Scientist: The target is the Arm DNA-binding domain-containing protein from Paracoccus sp. SCSIO 75233: MSRQAKPLTARQVRTNPPGRYTDGNGLYLIVDDSGARRWVARVQVRGMVTASGTPKRMEIGLGNTQMLFLDEARAEALKLKKLARAGVNPLQEEIRDI

The starting nanobody, numbered sequentially along its chain, is: QVQLQESGGGLVQAGGSLRLSCAASGTIFKIYAMGWYRQAPGKEREFVATIYKDGSTYYADSVKGRFTISRDNAKNTVYLQMNSLKPEDTAVYYCAVSLRRRYFTKYWGQGTQVTVSS

A model of the two together, with the target as the first chain:
Amino acid sequence: MSRQAKPLTARQVRTNPPGRYTDGNGLYLIVDDSGARRWVARVQVRGMVTASGTPKRMEIGLGNTQMLFLDEARAEALKLKKLARAGVNPLQEEIRDI
Amino acid sequence: QVQLQESGGGLVQAGGSLRLSCAASGTIFKIYAMGWYRQAPGKEREFVATIYKDGSTYYADSVKGRFTISRDNAKNTVYLQMNSLKPEDTAVYYCAVSLRRRYFTKYWGQGTQVTVSS
């Protein structure tokens, strides 16, 4: 499986064409056809499964690249990954602050 | 309506130390993240360090082990202790805060100059 990805560079974050790009550790850069650039984290919450019993994966929007620098997006993705490994649903944790 | 005031910049010899401060004021109740960023002439603004309300910290690789970020939540103030400074650390340093994770709005300070002479 050629899913091994090179980490993104700051230049690639600014200039990559429309597409979906992995940075590793579940972090993705999404570039839309409109040119909008945003971060998504894909995590697997320990203990959450689909109806068929397979591990459930979630994609969580982190914000656009003008608000989060690459290193910050990595930090956010890591925080979500740690919560997910501890069995905490990251979306429920965020909603609690509201 | 958040105002940020950086202080503590200046001129320092290589190997020296500086401590930056940034106080946030205005209509703020909780601050999710407070961070430091820098921009050298002719270069892009880059991330330096962020501290989150849960106390966790993240650093750019270029400053790990030399810089320490901390916050005083009662004063809504973030600090950057910069040790073992190098000429490459010369930049305008900006403070920024984010009030909520979900709404990713950053409020920026005016910047404070740090100059490290060799």
């Amino acid at each position: 499986m050629s899913r091994q990805a090179k980490p993104l560079t700051a230049r690639q974050v600014r200039t990559n064409p429309p597409g979906r790009y992995t940075d590793g550790n579940g972090l993705y850069l999404i570039v839309d056809d409109s040119g909008a650039r945003r971060w998504v984290a894909r995590v697997q919450v320990r203990g959450m499964v689909t109806a068929s019993g397979t591990p459930k994966r979630m994609e969580i929007g982190l914000g656009n690249t003008q608000m989060l620098f690459l290193d910050e997006a990595r930090a956010e993705a890591l925080k979500l990954k740690k919560l997910a490994r501890a069995g905490v649903n990251p979306l429920q944790e965020e909603i609690r602050d509201i | 309506q958040v105002q940020l005031q950086e202080s503590g910049g200046g001129l320092v010899q290589a190997g020296g130390s500086l401590r930056l401060s940034c106080a946030a004021s205005g209509t703020i109740f909780k601050i999710y993240a407070m961070g430091w960023y820098r921009q050298a002439p002719g270069k892009e603004r880059e991330f330096v360090a962020t501290i989150y309300k849960d106390g966790s910290t993240y650093y750019a690789d270029s400053v790990k082990g030399r810089f320490t970020i901390s916050r005083d939540n009662a004063k809504n103030t973030v600090y950057l202790q910069m040790n073992s400074l190098k000429p490459e650390d010369t930049a305008v340093y900006y403070c920024a805060v984010s009030l909520r994770r979900r709404y990713f709005t950053k409020y920026w300070g005016q910047g404070t100059q740090v100059t490290v002479s060799s």

All structures and binding changes here are computed predictions, unconfirmed by measurement.

The first round changes binder tyrosine 32 to asparagine and lysine 53 to tyrosine. Tyr32 hydrogen-bonds to target Glu76, and Lys53 forms a salt bridge with target Asp97. Could these edits boost binding?

Colleague: No, they are predicted to reduce it sharply, so the starting design remains the baseline. No reliable pose emerges. Losing two polar links to acidic target residues is a plausible cause.

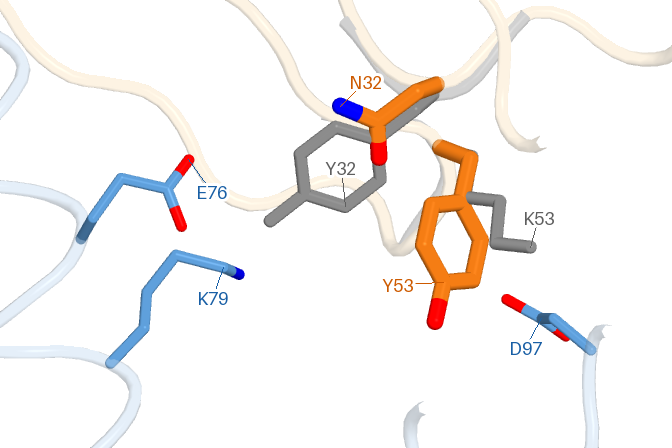
Tyrosine 32 to asparagine and lysine 53 to tyrosine are overlaid on the earlier pose, with old side chains gray, new ones orange, and target Glu76, Lys79 and Asp97 blue. Each close-up shows one of several predicted models, with close polar atoms joined by dashes; the text follows the consensus of the predictions, so the two can differ.

Scientist: Next come binder tyrosine 58 to tryptophan and threonine 105 to glutamine. Tyr58 rests on target Ala75, while Thr105 grazes target Met67. Where does this variant stand?

Colleague: Ahead in predicted binding, and it becomes the baseline. Trp58 covers target Asp71, Arg74, Ala75 and Leu78 and hydrogen-bonds to the Asp71 backbone, while Gln105 remains peripheral. The larger ring probably helps, though the edits are not separated.

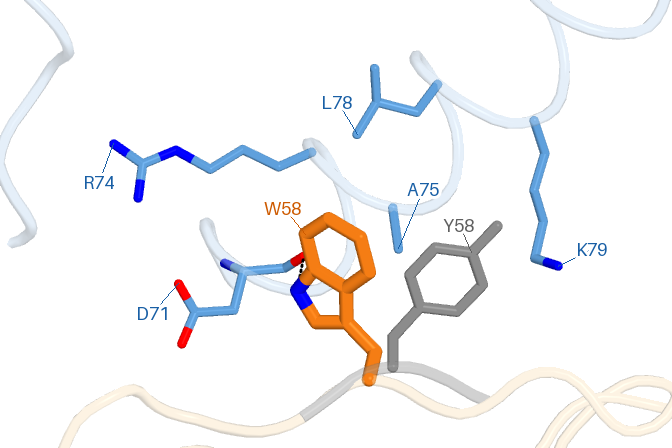
Tyrosine 58 to tryptophan is shown with target Asp71, Arg74, Ala75 and Leu78.

Scientist: Now take binder lysine 30 to arginine and threonine 57 to alanine. Lys30 brushes target Ile98, and Thr57 has no lasting contact. Should I expect a boost?

Colleague: No, expect about the same binding, so neither edit is kept. Arg30 skims target Asp97 and Ala57 stays uninvolved, as suits marginal positions. Binder Thr50 gains a hydrogen bond to target Glu72 without evident benefit.

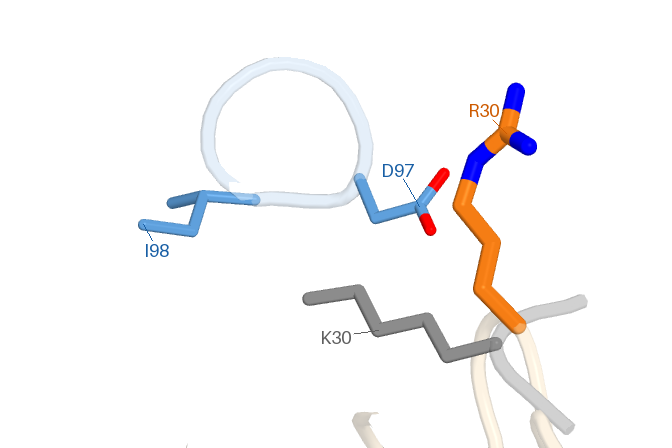
Lysine 30 to arginine is shown with target Asp97 and Ile98.

Scientist: This round changes binder tyrosine 52 to leucine, arginine 100 to lysine and arginine 102 to tyrosine. Tyr52 lies against target Ala75 and Lys79, Arg100 grazes target Ile98, and Arg102 pairs with target Glu94. Is this a weaker or stronger partner?

Colleague: Much weaker, the prediction suggests, and the baseline stays. The variant cannot be placed with confidence. Losing both an aromatic face and a salt bridge may be responsible.

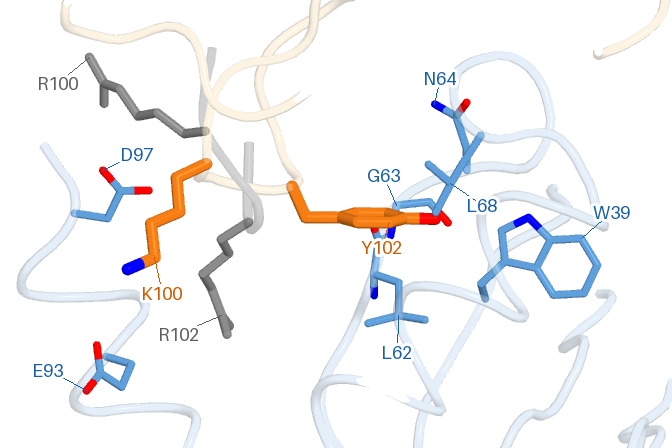
Arginine 102 to tyrosine and arginine 100 to lysine are overlaid on the earlier pose, with target residues including Leu62, Glu93 and Asp97.

Scientist: Binder Thr50 lightly touches target Glu72, and binder Tyr52 meets the same helix at Ala75 and Lys79. Could threonine 50 to serine with tyrosine 52 to aspartate boost binding?

Colleague: No, predicted binding falls steeply, and both edits are dropped. There is no dependable pose to inspect, but aspartate would put negative charge near target Glu72 and Glu76, which may repel it.

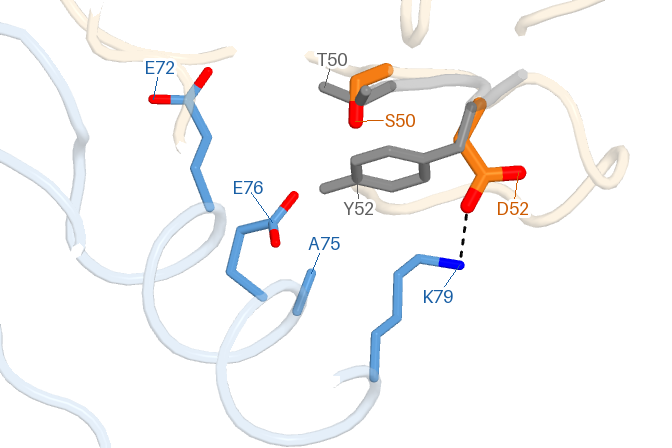
Tyrosine 52 to aspartate and threonine 50 to serine are shown with target Glu72, Ala75, Glu76 and Lys79.

Scientist: Next are binder tyrosine 52 to lysine, arginine 100 to glutamine and arginine 101 to valine. Tyr52 and Arg100 sit as before, while Arg101 forms a salt bridge with target Glu76 and leans on target Leu80. Where does that leave the variant?

Colleague: Far behind the baseline in the prediction, so nothing carries forward. Its placement is uncertain. Lysine lacks the flat ring and valine cannot pair with glutamate, and either loss could matter.

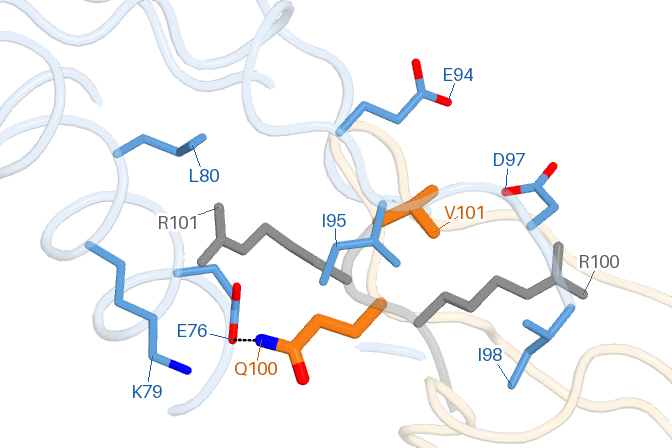
Arginine 101 to valine and arginine 100 to glutamine are shown with target Glu76, Leu80 and Ile98.

Scientist: What about binder tyrosine 32 to phenylalanine, tyrosine 52 to asparagine and arginine 101 to alanine? Tyr32 and Arg101 both engage target Glu76, beside the patch Tyr52 covers. Should I expect a boost?

Colleague: No, expect a large decline, leaving the baseline unchanged. No convincing pose forms. Removing the hydroxyl and the positive charge would deprive target Glu76 of two partners, though shrinking binder residue 52 could also explain it.

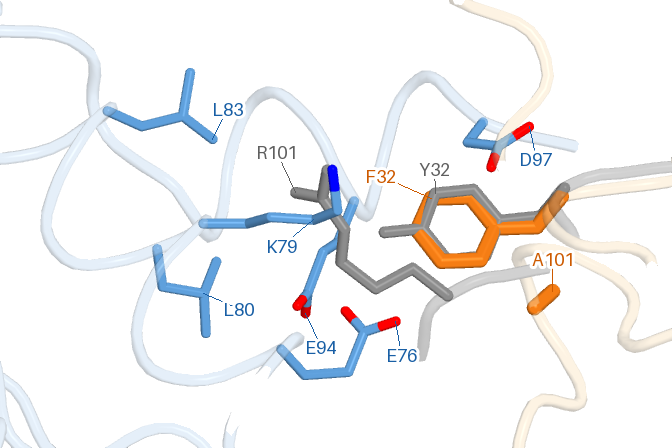
Arginine 101 to alanine and tyrosine 32 to phenylalanine are overlaid on the earlier pose near target Glu76, Lys79 and Leu80.

Scientist: Now it is binder lysine 30 to leucine and tyrosine 52 to glutamine. Lys30 only brushes target Ile98, whereas Tyr52 presses on target Ala75 and Lys79. Weaker or stronger?

Colleague: Far weaker, as modelled, and it is set aside. Again the pose is unresolved. Every variant so far without a ring at binder position 52 fares badly, which suggests the ring matters, although it never changes alone.

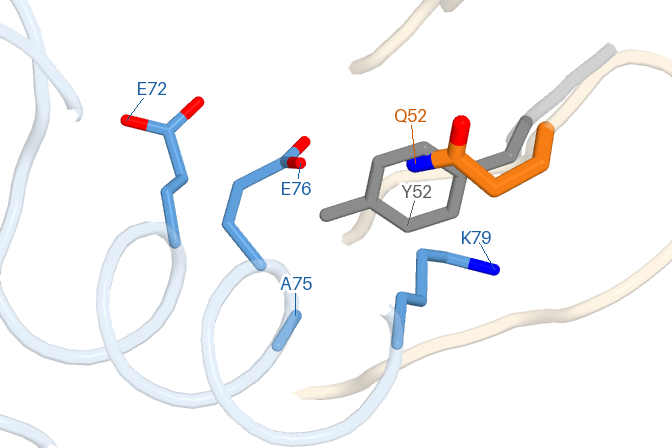
Tyrosine 52 to glutamine is overlaid on the earlier pose near target Glu72, Ala75, Glu76 and Lys79.

Scientist: This round combines binder tyrosine 52 to tryptophan, tryptophan 58 to leucine and phenylalanine 104 to isoleucine. Tyr52 and Trp58 line the target helix from Asp71 to Lys79, and Phe104 meets target Leu68 and Glu76. Could this boost binding?

Colleague: Yes, a boost is predicted, and all three edits enter the baseline. Trp52 keeps the old packing and adds a hydrogen bond to target Glu76. Leu58 covers less, touching target Asp71 and Glu72. Ile104 retains its neighbours and gains a backbone-to-backbone hydrogen bond with target Leu62, while binder Thr50 bonds to target Glu72. The new bonds may outweigh what Trp58 supplied, but no single edit can take the credit.

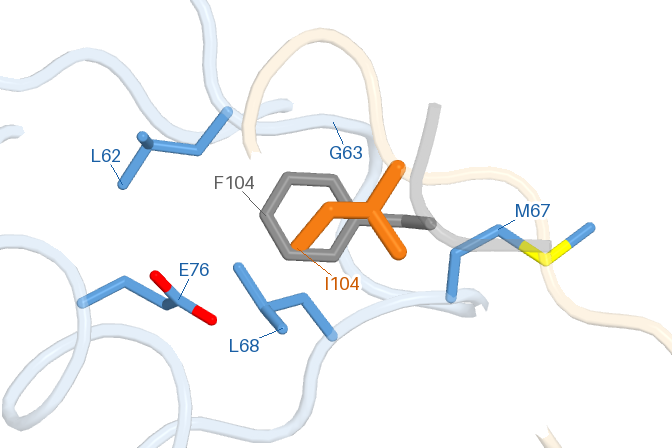
Phenylalanine 104 to isoleucine is shown with target Leu62, Met67, Leu68 and Glu76.

Scientist: Then come binder tyrosine 32 to valine and arginine 101 to lysine. Both old residues hold target Glu76, and Arg101 also touches target Leu80. Where does this stand against the baseline?

Colleague: Behind it in predicted binding, so it is not kept. Valine makes no steady contact and lysine only grazes target Glu94, though binder Tyr103 now meets target Gly63. The lost Glu76 links are the likely cost: keeping a positive charge does not preserve the salt bridge here.

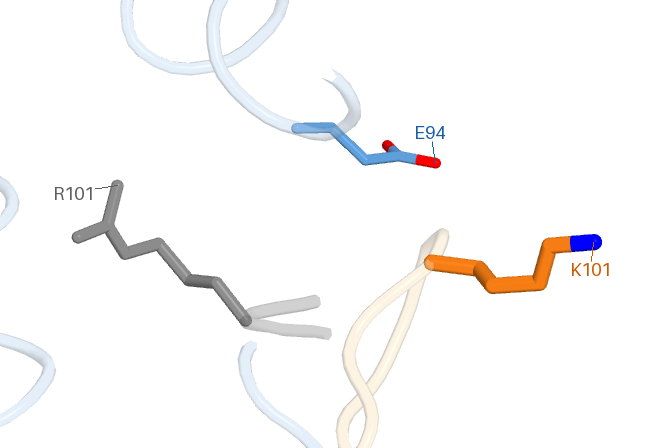
Arginine 101 to lysine is shown near target Glu94, with the old binder overlaid on the new pose.

Scientist: Binder Asp54 and Ser56 hold target Lys79 through a salt bridge and a hydrogen bond, respectively. Should I expect a boost from aspartate 54 to tryptophan and serine 56 to tryptophan?

Colleague: No, expect a decline, and the baseline holds. Both rings rest against target Lys79, but presumably cannot replace polar partners for its charged tip. Binder Lys53 gains a bond to the target Asp97 backbone, while binder Ile104 picks up target Met67 but loses its bond with target Leu62.

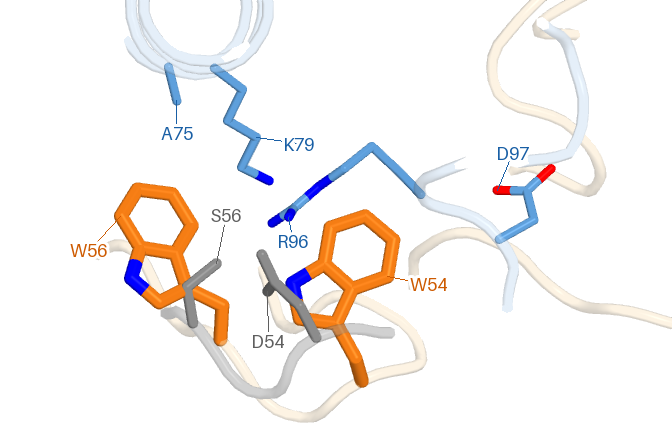
Aspartate 54 to tryptophan and serine 56 to tryptophan are shown with target Ala75, Lys79, Arg96 and Asp97.

Scientist: Next are binder leucine 58 to tyrosine and glutamine 105 to serine. Leu58 sits on target Asp71 and Glu72, and Gln105 skims target Met67. Is this partner weaker or stronger?

Colleague: Much weaker by prediction, so both edits are discarded. Tyr58 touches only target Asp71, and Ser105 stays marginal. Binder Ile104 loses target Leu62 and Leu68, while binder Tyr103 takes up target Leu68 and Glu76. That rearrangement of the binder's CDR3 loop may be the cost.

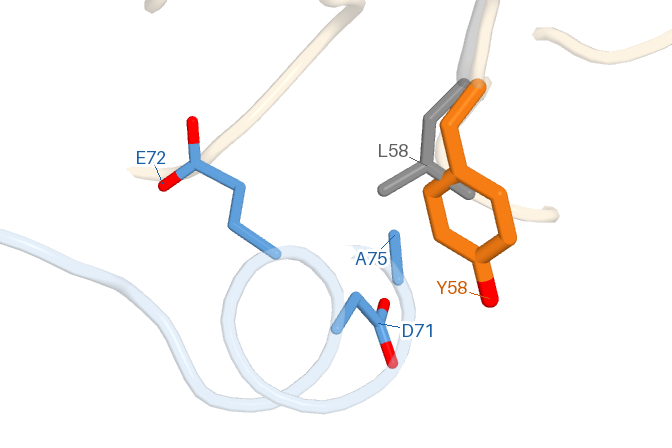
Leucine 58 to tyrosine is shown with target Asp71, Glu72 and Ala75.

Scientist: Consider binder tyrosine 32 to proline and arginine 101 to tyrosine, at the positions giving target Glu76 a hydrogen bond and a salt bridge. Could these improve binding?

Colleague: No, computed binding drops greatly, and the baseline stands. Pro32 has no stable contact, Tyr101 hardly reaches target Glu76, and binder Ile104 loses its backbone bond with target Leu62. This again suggests that Glu76 needs well-placed polar partners.

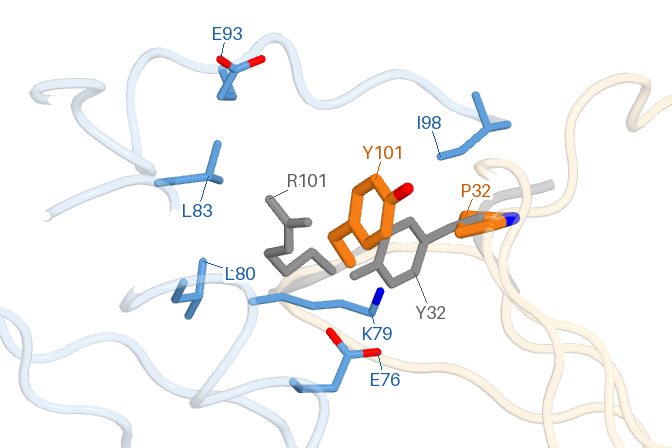
Arginine 101 to tyrosine and tyrosine 32 to proline are shown with target Glu76, Lys79 and Leu80.

Scientist: Now binder phenylalanine 29 to methionine accompanies leucine 58 to tyrosine. Phe29 has no regular target contact, and Leu58 meets target Asp71 and Glu72. Where does this one land?

Colleague: Behind the baseline, as predicted binding goes, and neither edit stays. Met29 makes no steady contact, Tyr58 touches target Asp71 and Ala75, and binder Ile104 loses its bond with target Leu62. Both returns to Tyr58 share that loss, hinting that leucine better suits this pose.

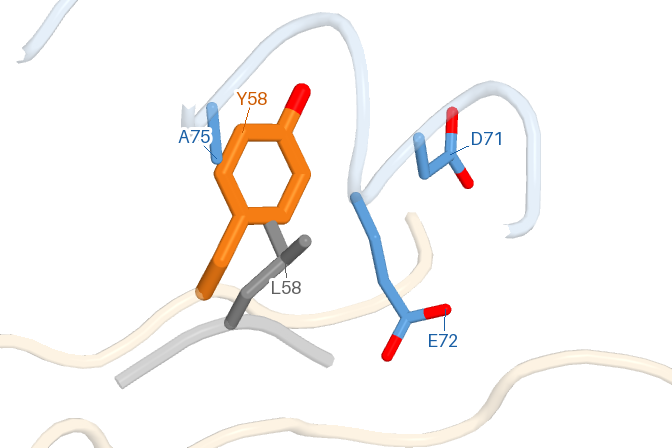
Leucine 58 to tyrosine appears beside target Asp71, Glu72 and Ala75.

Scientist: This round has binder phenylalanine 29 to tyrosine and isoleucine 104 to proline. Phe29 lacks a steady contact, while Ile104 bonds to the target Leu62 backbone and touches target Leu68 and Glu76. Should I expect a boost?

Colleague: Yes, a boost is expected, and this becomes the baseline. Pro104 nestles against target Met67 and Leu68. Proline has no backbone NH to donate, and the backbone bond with target Leu62 now comes from binder Tyr103, which also gains target Gly63 and Met67. Binder Arg102 bonds to the target Gly61 backbone, although binder Lys106 loses its packing against target Met67. Proline may steady CDR3 in a useful shape, but an indirect effect of Tyr29, still without steady contact, remains possible.

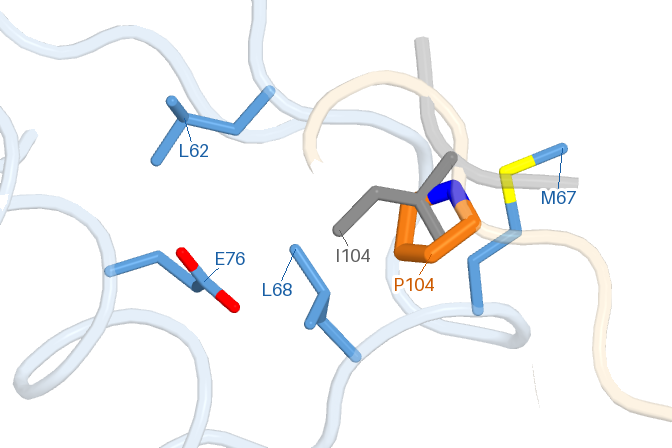
Isoleucine 104 to proline is shown with target Leu62, Met67, Leu68 and Glu76.

Scientist: Take binder threonine 50 to serine and lysine 106 to arginine. Thr50 hydrogen-bonds to target Glu72. Lys106 pairs with that same glutamate, bonds to the target Met67 backbone and lies against target Phe69. Weaker or stronger?

Colleague: Much weaker in the prediction, so the baseline is retained. Both new residues keep the polar links, but Arg106 rests on target Met67 instead of Phe69. Binder Arg102 and Tyr103 lose their bonds to the backbone of target Gly61 and Leu62. Even conservative edits may thus dislodge a neighbouring loop, though which is responsible is unclear.

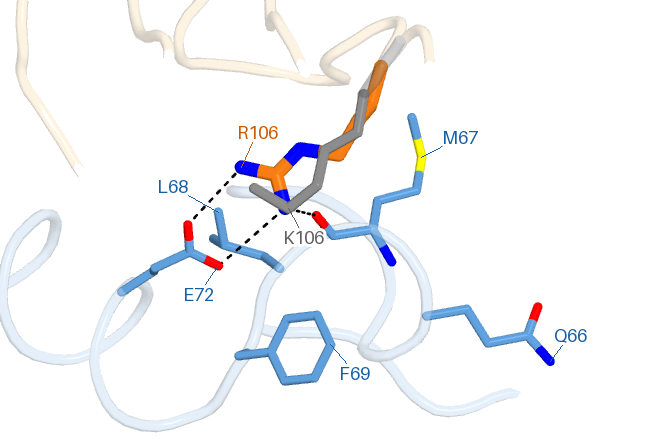
Lysine 106 to arginine is shown with target Met67, Phe69 and Glu72.

Scientist: Which design is best overall?

Colleague: The binder carrying Tyr29, Trp52, Leu58, Pro104 and Gln105, which has a confidently modelled interface and is predicted to bind far better than the start: QVQLQESGGGLVQAGGSLRLSCAASGTIYKIYAMGWYRQAPGKEREFVATIWKDGSTLYADSVKGRFTISRDNAKNTVYLQMNSLKPEDTAVYYCAVSLRRRYPQKYWGQGTQVTVSS

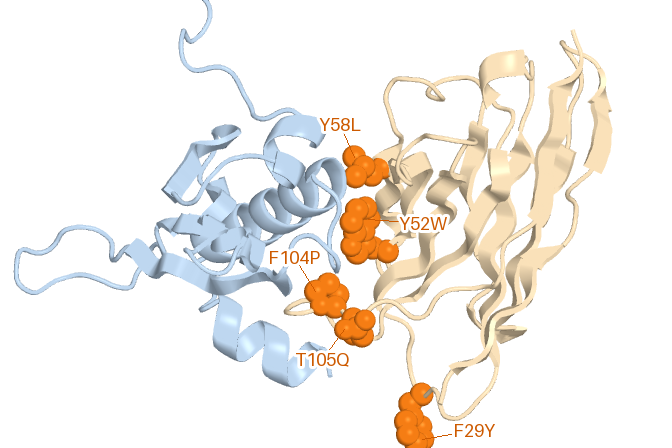
The final complex shows the target in pale blue and the binder in pale orange, with side chains that differ from the start as orange spheres.

Scientist: What does this target want from a binder?

Colleague: The predictions favor polar partners for its charged helix. Target Glu72 takes binder Tyr37, Thr50 and Lys106, target Glu76 takes binder Tyr32 and Trp52, and target Lys79 takes binder Asp54 and Ser56. For packing, they favor an aromatic ring at binder position 52 with leucine at 58, while framework Tyr37 and Phe47, never edited, cover target Phe69.

They also favor a CDR3 that follows the target backbone at Gly61 and Leu62 through binder Arg102 and Tyr103, with Arg102 pairing with target Glu94 and compact Pro104 against target Met67 and Leu68.

In the binder, they argue against nonaromatic residues at 52, bulky rings at 54 and 56, restoring Tyr58, and combining Ser50 with Arg106. Replacing Tyr32 or Arg101 also looks unfavorable, although Arg101 is not among the final contacts. Because the edits all come in groups, each preference remains an inference.